The starting design was an antibody Fv directed at a GIY-YIG nuclease family protein from Idiomarina sp. 29L.

Target sequence: MSWFVYILKCSDNTYYTGVTKDLKRRVEEHNGDDKKAAKYTKSRRPVCLFWSEPHESRSSACQREAAIKRMRRTEKVELASGV

Starting design: VH: EVQLVQSGPELKKPGASVKVSCKASGYTFTNDPINWVRQAPGQGLEWMGWIYPGTGKTTYADDFKGRFVFSLDTSVSTAYLQISSLKAEDTAVYYCERSGTTDNWGQGTLVTVSS VL: DIQVTQSPSSLSASVGDRVTITCITSTDDGYIANWYQQKPGKVPKLLISGSIILQPGVPSRFSGSGSGTDFTLTISSLQPEDVATYYCLQARKKLATFGQGTKVEIK

Predicted starting complex, target first:
Amino acid sequence: MSWFVYILKCSDNTYYTGVTKDLKRRVEEHNGDDKKAAKYTKSRRPVCLFWSEPHESRSSACQREAAIKRMRRTEKVELASGV
Amino acid sequence: EVQLVQSGPELKKPGASVKVSCKASGYTFTNDPINWVRQAPGQGLEWMGWIYPGTGKTTYADDFKGRFVFSLDTSVSTAYLQISSLKAEDTAVYYCERSGTTDNWGQGTLVTVSS
Amino acid sequence: DIQVTQSPSSLSASVGDRVTITCITSTDDGYIANWYQQKPGKVPKLLISGSIILQPGVPSRFSGSGSGTDFTLTISSLQPEDVATYYCLQARKKLATFGQGTKVEIK
Repeated sequence: MSWFVYILKCSDNTYYTGVTKDLKRRVEEHNGDDKKAAKYTKSRRPVCLFWSEPHESRSSACQREAAIKRMRRTEKVELASGV
Repeated sequence: EVQLVQSGPELKKPGASVKVSCKASGYTFTNDPINWVRQAPGQGLEWMGWIYPGTGKTTYADDFKGRFVFSLDTSVSTAYLQISSLKAEDTAVYYCERSGTTDNWGQGTLVTVSS
Repeated sequence: DIQVTQSPSSLSASVGDRVTITCITSTDDGYIANWYQQKPGKVPKLLISGSIILQPGVPSRFSGSGSGTDFTLTISSLQPEDVATYYCLQARKKLATFGQGTKVEIK
């Protein structure tokens, strides 16, 4: 079962990075579940899936997540062409 | 309300050049890339590439490296597509589109190239 | 560039039918596959982002699935207003490619 690193684009045009096993469920939680959504995304709804990347392990996904969180906004935008 | 308003239709002869404009309003122009998309008559959509007003960086699909040039004037929130050495096969509608999951398209610009 | 093959090229179905459109990519990098609808004479409209996320205002009869190289758009019960050409767009590594489109008609 794959892990995913993902980036959400928030309504204020900021970006949120996370890790999950289930992209659809997690995006739905961010947009509609006040208990399971991150505080950051809950106050910035709606959020949209901007980019994702599959990983074979949680460790690999978390390492990639940390690297993405260190990126400047412009680097995150450039990470995903056409989207 | 986000709008992308493109310049009007163009009729050109082979060998000429054309510059299509795409004026953005209703959002911060430098936040999001602009995609350029071509649709020849009766054909499907072709992704040409994008330009990011935040950095000026461009990316072109392989078939559009050369005669096709994206540019910007950020002072008027406008993206441009220039096509040089026009050929008959360049006849198409050219769209600009705001990149991201919130979808905004220009109305399209028909460029017709005929002798 | 990414090669994207969309099938079928066209289809004709009755109102209420389940319609499935597939999009197969030349690489398995696992990424965004957006789905667009273009009605005759109109500009394209985004239906599904990130392969699976239905856009606001899009009827729930539309759904997306898949990952890797195989992606699917499903219309669970075709309606007359769904007559359009549907395109997948695959984006990875700063490049994107449209499939050739699927024209959907009512019998």

All structures and outcomes here were computed, and none was tested by experiment. Numbering is sequential along each chain.

VH lay against a helix near the target's C-terminus. Its P33, W50, Y52, T55 and K57 covered target T74, V77, E78 and S81, while VH D32 formed a salt bridge with target K9. VL I32 rested on target strand residues L49 and W51 and the terminal V83, and CDR-L2 reached target L23, K24 and V27. Each trial was compared with the best design so far, the parent sequence.

## Trial 1

VH T101F + VL I53M ranked about level with the parent sequence. In CDR-H3, the phenylalanine extended threonine's contact with target C48 to L49 and F50. In CDR-L2, methionine lay on target V27 as isoleucine had. VH Y52 lost its hydrogen bond to target R73, and neither swap was kept.

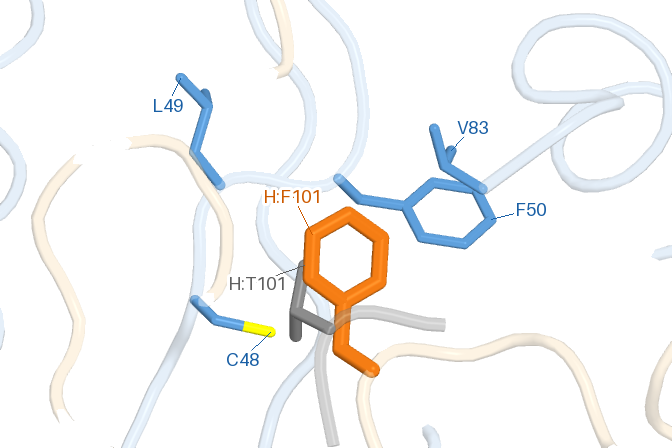
VH T101F near target C48, L49 and F50, with the old side chain gray, the new one orange and target residues blue. Only one of the repeated predictions is pictured each time, with dashes for its possible hydrogen bonds; the text goes by what most predictions agree on, which may be fewer bonds.

## Trial 2

VH D32H + VL L95I ranked far worse. No reliable pose emerged to compare with the original contacts, a salt bridge from CDR-H1 D32 to target K9 and a backbone hydrogen bond from CDR-L3 L95 to target S81. Histidine lacks the negative charge that suits lysine, a plausible cause, although this trial could not separate the swaps.

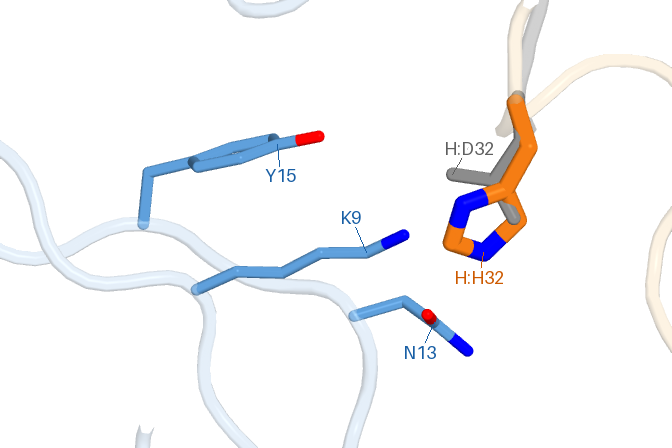
VH D32H, laid onto the earlier design's pose, near target K9, N13 and Y15.

## Trial 3

VH N31D had a neutral predicted effect and was not retained. This CDR-H1 position kept its backbone hydrogen bond to target R73, and the acidic side chain added packing and a salt bridge with that arginine. VH Y52 lost its own bond to R73, which may have offset the gain.

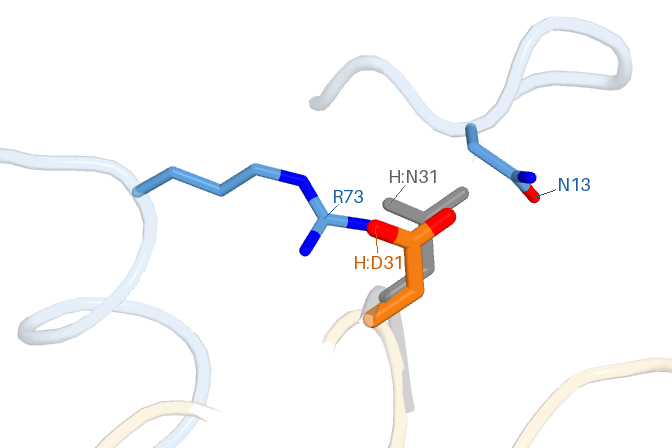
VH N31D beside target N13 and R73.

## Trial 4

VL L95I was predicted to be harmless, leaving the parent sequence in place. The backbone hydrogen bond to target S81 gave way to a marginal contact, so it appeared dispensable. This also pointed to VH D32H as the likelier source of harm in trial 2.

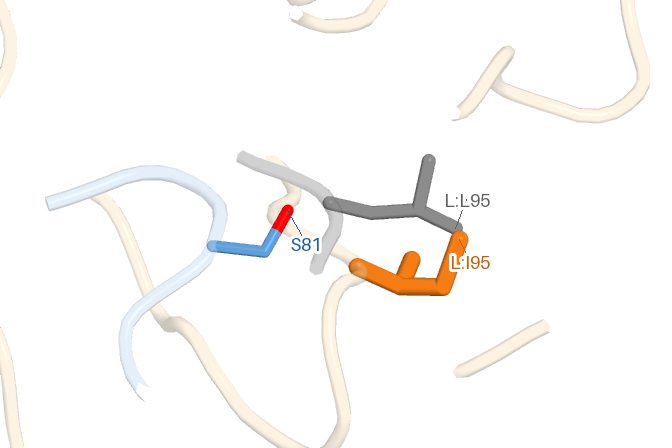
VL L95I beside target S81.

## Trial 5

VH N31D + VL I53M ranked better and became the parent sequence. VH D31 kept the backbone bond to target R73, while the flexible methionine moved from target V27 to C48. VL I52 exchanged target L23 for V27, VL A91 gained target V83, and VH Y52 lost its bond to R73. Both swaps had appeared in neutral trials, so the benefit could be assigned only to the pair.

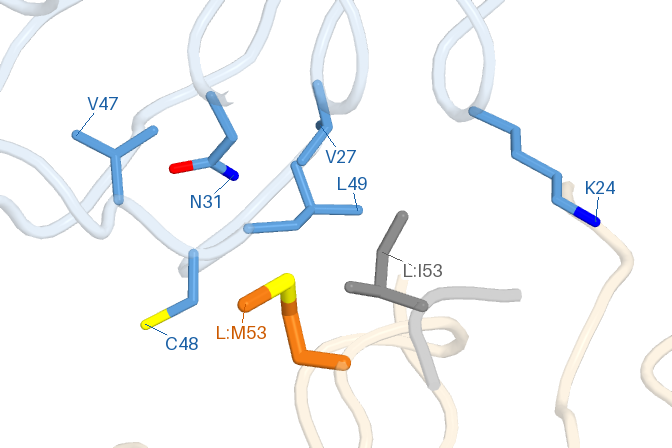
VL I53M among target K24, V27, V47, C48 and L49.

## Trial 6

VL I32F was inferior by the score and was dropped. The CDR-L1 isoleucine had been packed against target F50, W51 and V83, but phenylalanine retained only V83. The backbone hydrogen bond between VH G100 and target V83 also disappeared. The rigid ring probably fitted this hydrophobic surface less well than the smaller, branched side chain.

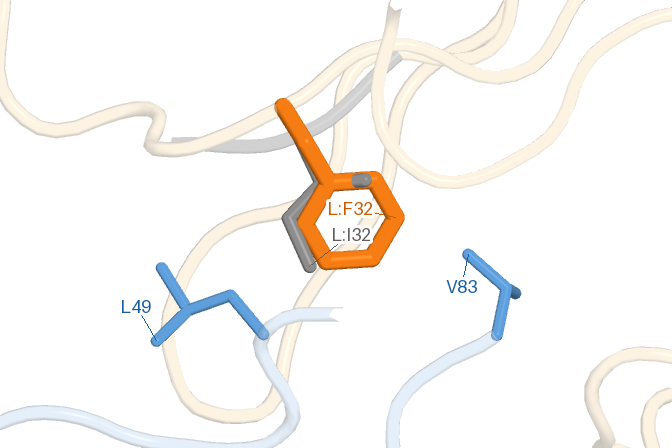
VL I32F near target L49 and V83, with the old binder laid onto the new pose.

## Trial 7

The predicted effect of VH G100E + VL L89M was negative, and both were discarded. In CDR-H3, glycine had hydrogen-bonded to target V83 backbone to backbone, and in CDR-L3, leucine had packed on the same residue. Neither replacement held a stable target contact. The pose shifted, and a new salt bridge from VH D32 to target R73 evidently did not compensate. Either swap could have disturbed the fit around V83.

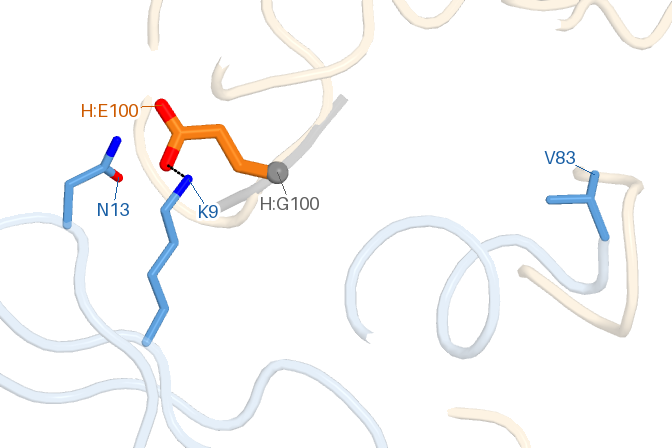
VH G100E near target K9, N13 and V83.

## Trial 8

VL L95T was neither superior nor inferior by the score and was not adopted. Like isoleucine, threonine only grazed target S81 where leucine had made a backbone hydrogen bond. Tolerance of both a hydrophobic and a polar replacement suggested that this side chain mattered little.

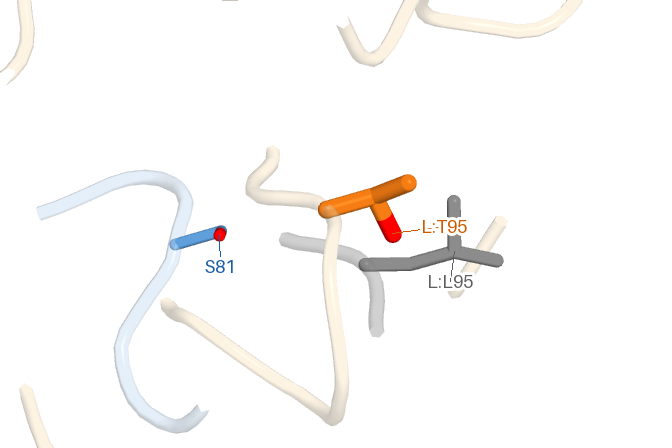
VL L95T beside target S81.

## Trial 9

VL I32L + N34Y was predicted to be very harmful and was rejected. In CDR-L1, I32 had contacted target F50, W51 and V83, and N34 had just reached V83. The variant could not be placed with confidence. Altered branching at position 32 or crowding by the large tyrosine might have been responsible.

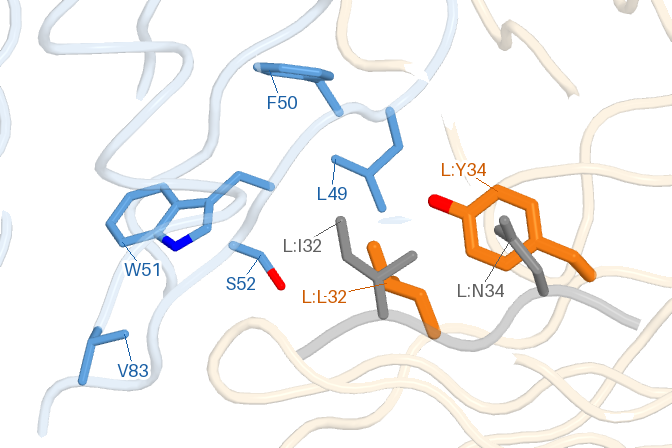
VL I32L + N34Y near target L49, F50, W51, S52 and V83.

## Trial 10

VL I52F was superior by the score and was carried forward. Isoleucine at this CDR-L2 position had touched target K24 and V27. Phenylalanine added L23 and L49, spanning helix and strand, and its broad face probably suited these nonpolar side chains and the hydrocarbon stem of the lysine. VH S99 gained a hydrogen bond to the target G82 backbone, while VH W47 and W50 lost some packing.

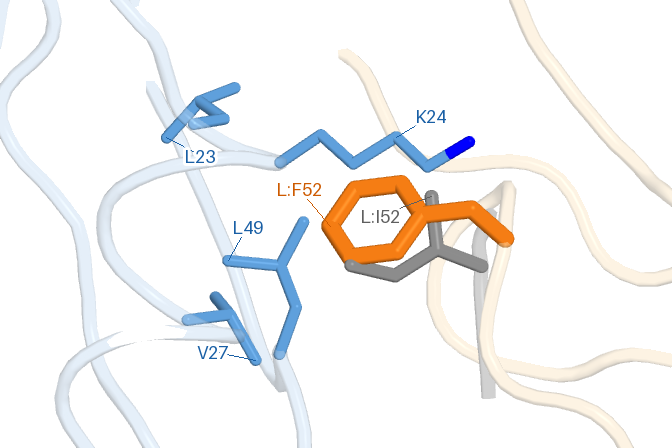
VL I52F among target L23, K24, V27 and L49.

## Trial 11

VL F52V + R92M ranked worse, so the parent sequence stood. Valine kept only target K24 from the patch the ring had covered. In CDR-L3, methionine lost arginine's slight contact with target S81, and several VH contacts with target G82 also went. Reduced coverage at position 52 was a plausible cause, but that swap was not isolated.

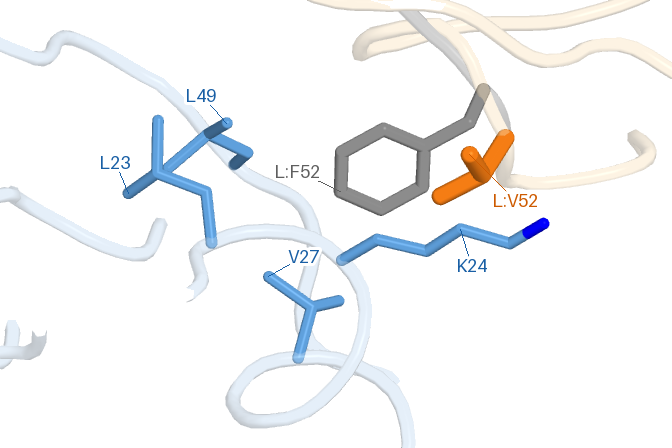
VL F52V near target L23, K24, V27 and L49.

## Trial 12

VL G50E had a strongly negative predicted effect and was discarded. The CDR-L2 glycine had only brushed target L49, whereas glutamate pressed against it and the pose shifted. VH D31 and K57 gained salt bridges to target R73 and E78, but VH N35 lost its hold on target G82. There was probably little room for a long, charged side chain beside the leucine.

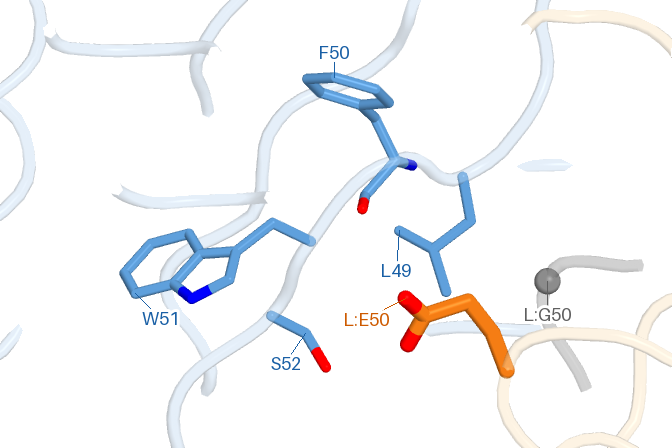
VL G50E beside target L49, F50, W51 and S52.

## Trial 13

VL F52R ranked far worse and was not kept. The ring had lain on target L23, K24, V27 and L49, but no dependable pose was found with arginine. A positive charge would be expected to suit neither the nonpolar residues nor the neighboring lysine.

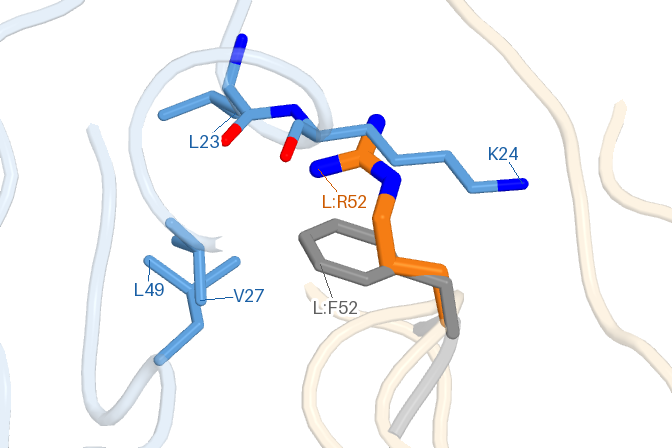
VL F52R, laid onto the earlier design's pose, near target L23, K24, V27 and L49.

## Trial 14

VH T101F was predicted to be helpful and joined the parent sequence. Threonine had touched only target C48, while the ring also covered K9 and C10 on another strand. VH W50 gained packing on target S81 and a hydrogen bond to its backbone, although a few contacts elsewhere were lost. In trial 1, this swap had been part of a neutral pair and reached toward target L49 and F50 instead, so its value seemed to depend on the surrounding sequence.

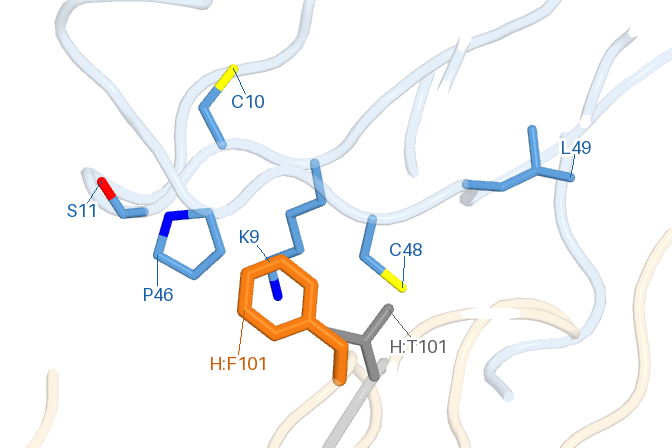
VH T101F among target K9, C10, P46, C48 and L49.

## Trial 15

VL I32F, tried on the updated parent sequence, was far inferior by the score and was dropped. Isoleucine had by then settled on target L49, but the ring again touched only V83. Neighboring VL Y31 gained target E53 and P54 while losing its hydrogen bond to the target S81 backbone. As in trial 6, the aromatic side chain appeared to pull this position off the strand.

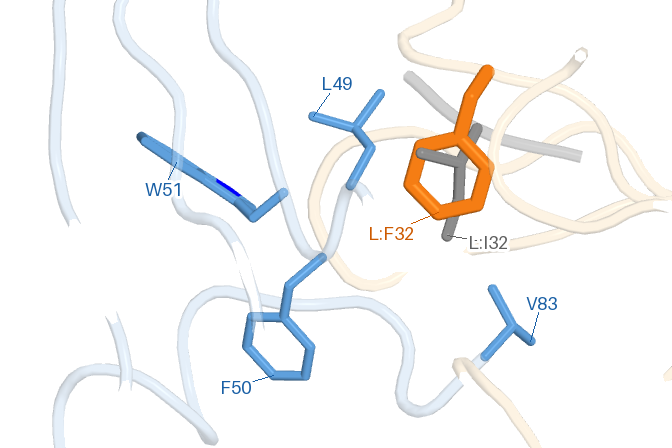
VL I32F near target L49, F50, W51 and V83.

## Trial 16

VL F52M ranked far worse and was rejected. In this parent sequence, phenylalanine contacted only target K24, whereas methionine reached both K24 and V27, so the contacts did not explain the outcome. Taken with the other variants here, it suggested that the ring's shape or rigidity mattered beyond hydrophobicity alone.

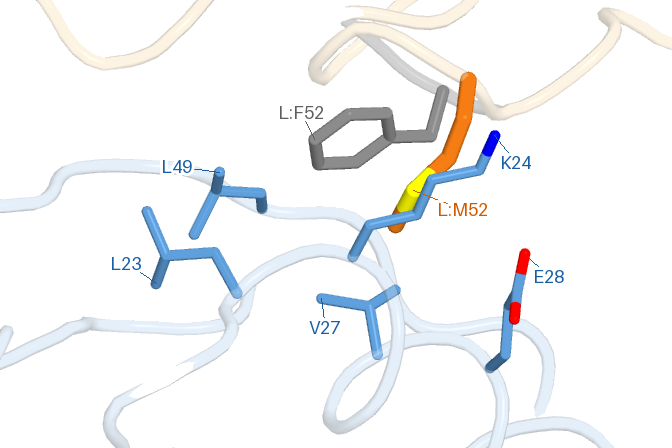
VL F52M near target L23, K24, V27, E28 and L49.

## The final design

The best design came from trial 14 and carried VH N31D + T101F and VL I52F + I53M. It ranked far better than the start, with a confidently predicted interface.

Final design: VH: EVQLVQSGPELKKPGASVKVSCKASGYTFTDDPINWVRQAPGQGLEWMGWIYPGTGKTTYADDFKGRFVFSLDTSVSTAYLQISSLKAEDTAVYYCERSGFTDNWGQGTLVTVSS VL: DIQVTQSPSSLSASVGDRVTITCITSTDDGYIANWYQQKPGKVPKLLISGSFMLQPGVPSRFSGSGSGTDFTLTISSLQPEDVATYYCLQARKKLATFGQGTKVEIK

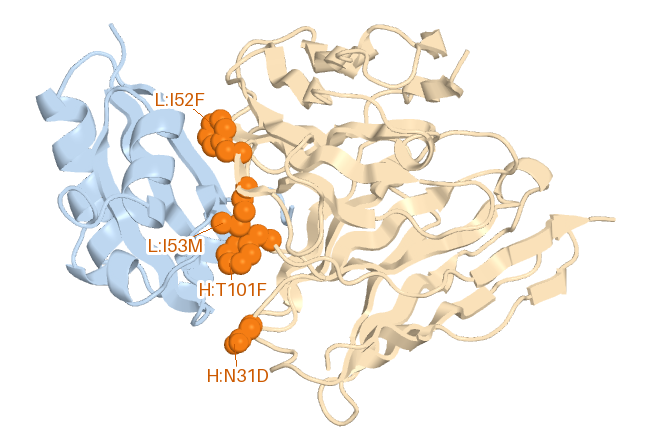
The whole final complex, with the target pale blue, the binder pale orange and the side chains that differ from the start as orange spheres.

## What the predictions favored

The modelled interface centered on the target's C-terminal helix and tail. VH P33, W50, Y52, T55 and K57 covered the stretch from T74 to G82, largely with rings and nonpolar surface. VH N35, W50 and S99 and VL Y31 hydrogen-bonded to the backbone of target S81 and G82, and the aliphatic VL L89 and A91 held target V83.

Around this core, the predictions favored phenylalanine at VH 101 over target K9, C10 and C48, phenylalanine at VL 52 against target K24, and isoleucine at VL 32 on target L49. An acid at VH 32, facing target K9, appeared worth keeping. VH D31 by target R73 and VL M53 by target P46 and C48 helped as a pair, while VL 95 was tolerant.

The predictions disfavored a ring at VL 32, glutamate in place of VL G50, and arginine or methionine at VL 52. Paired swaps at VH 100 and VL 89, or VL 32 and 34, all near target V83, also fared poorly. New salt bridges did not rescue designs whose pose had shifted.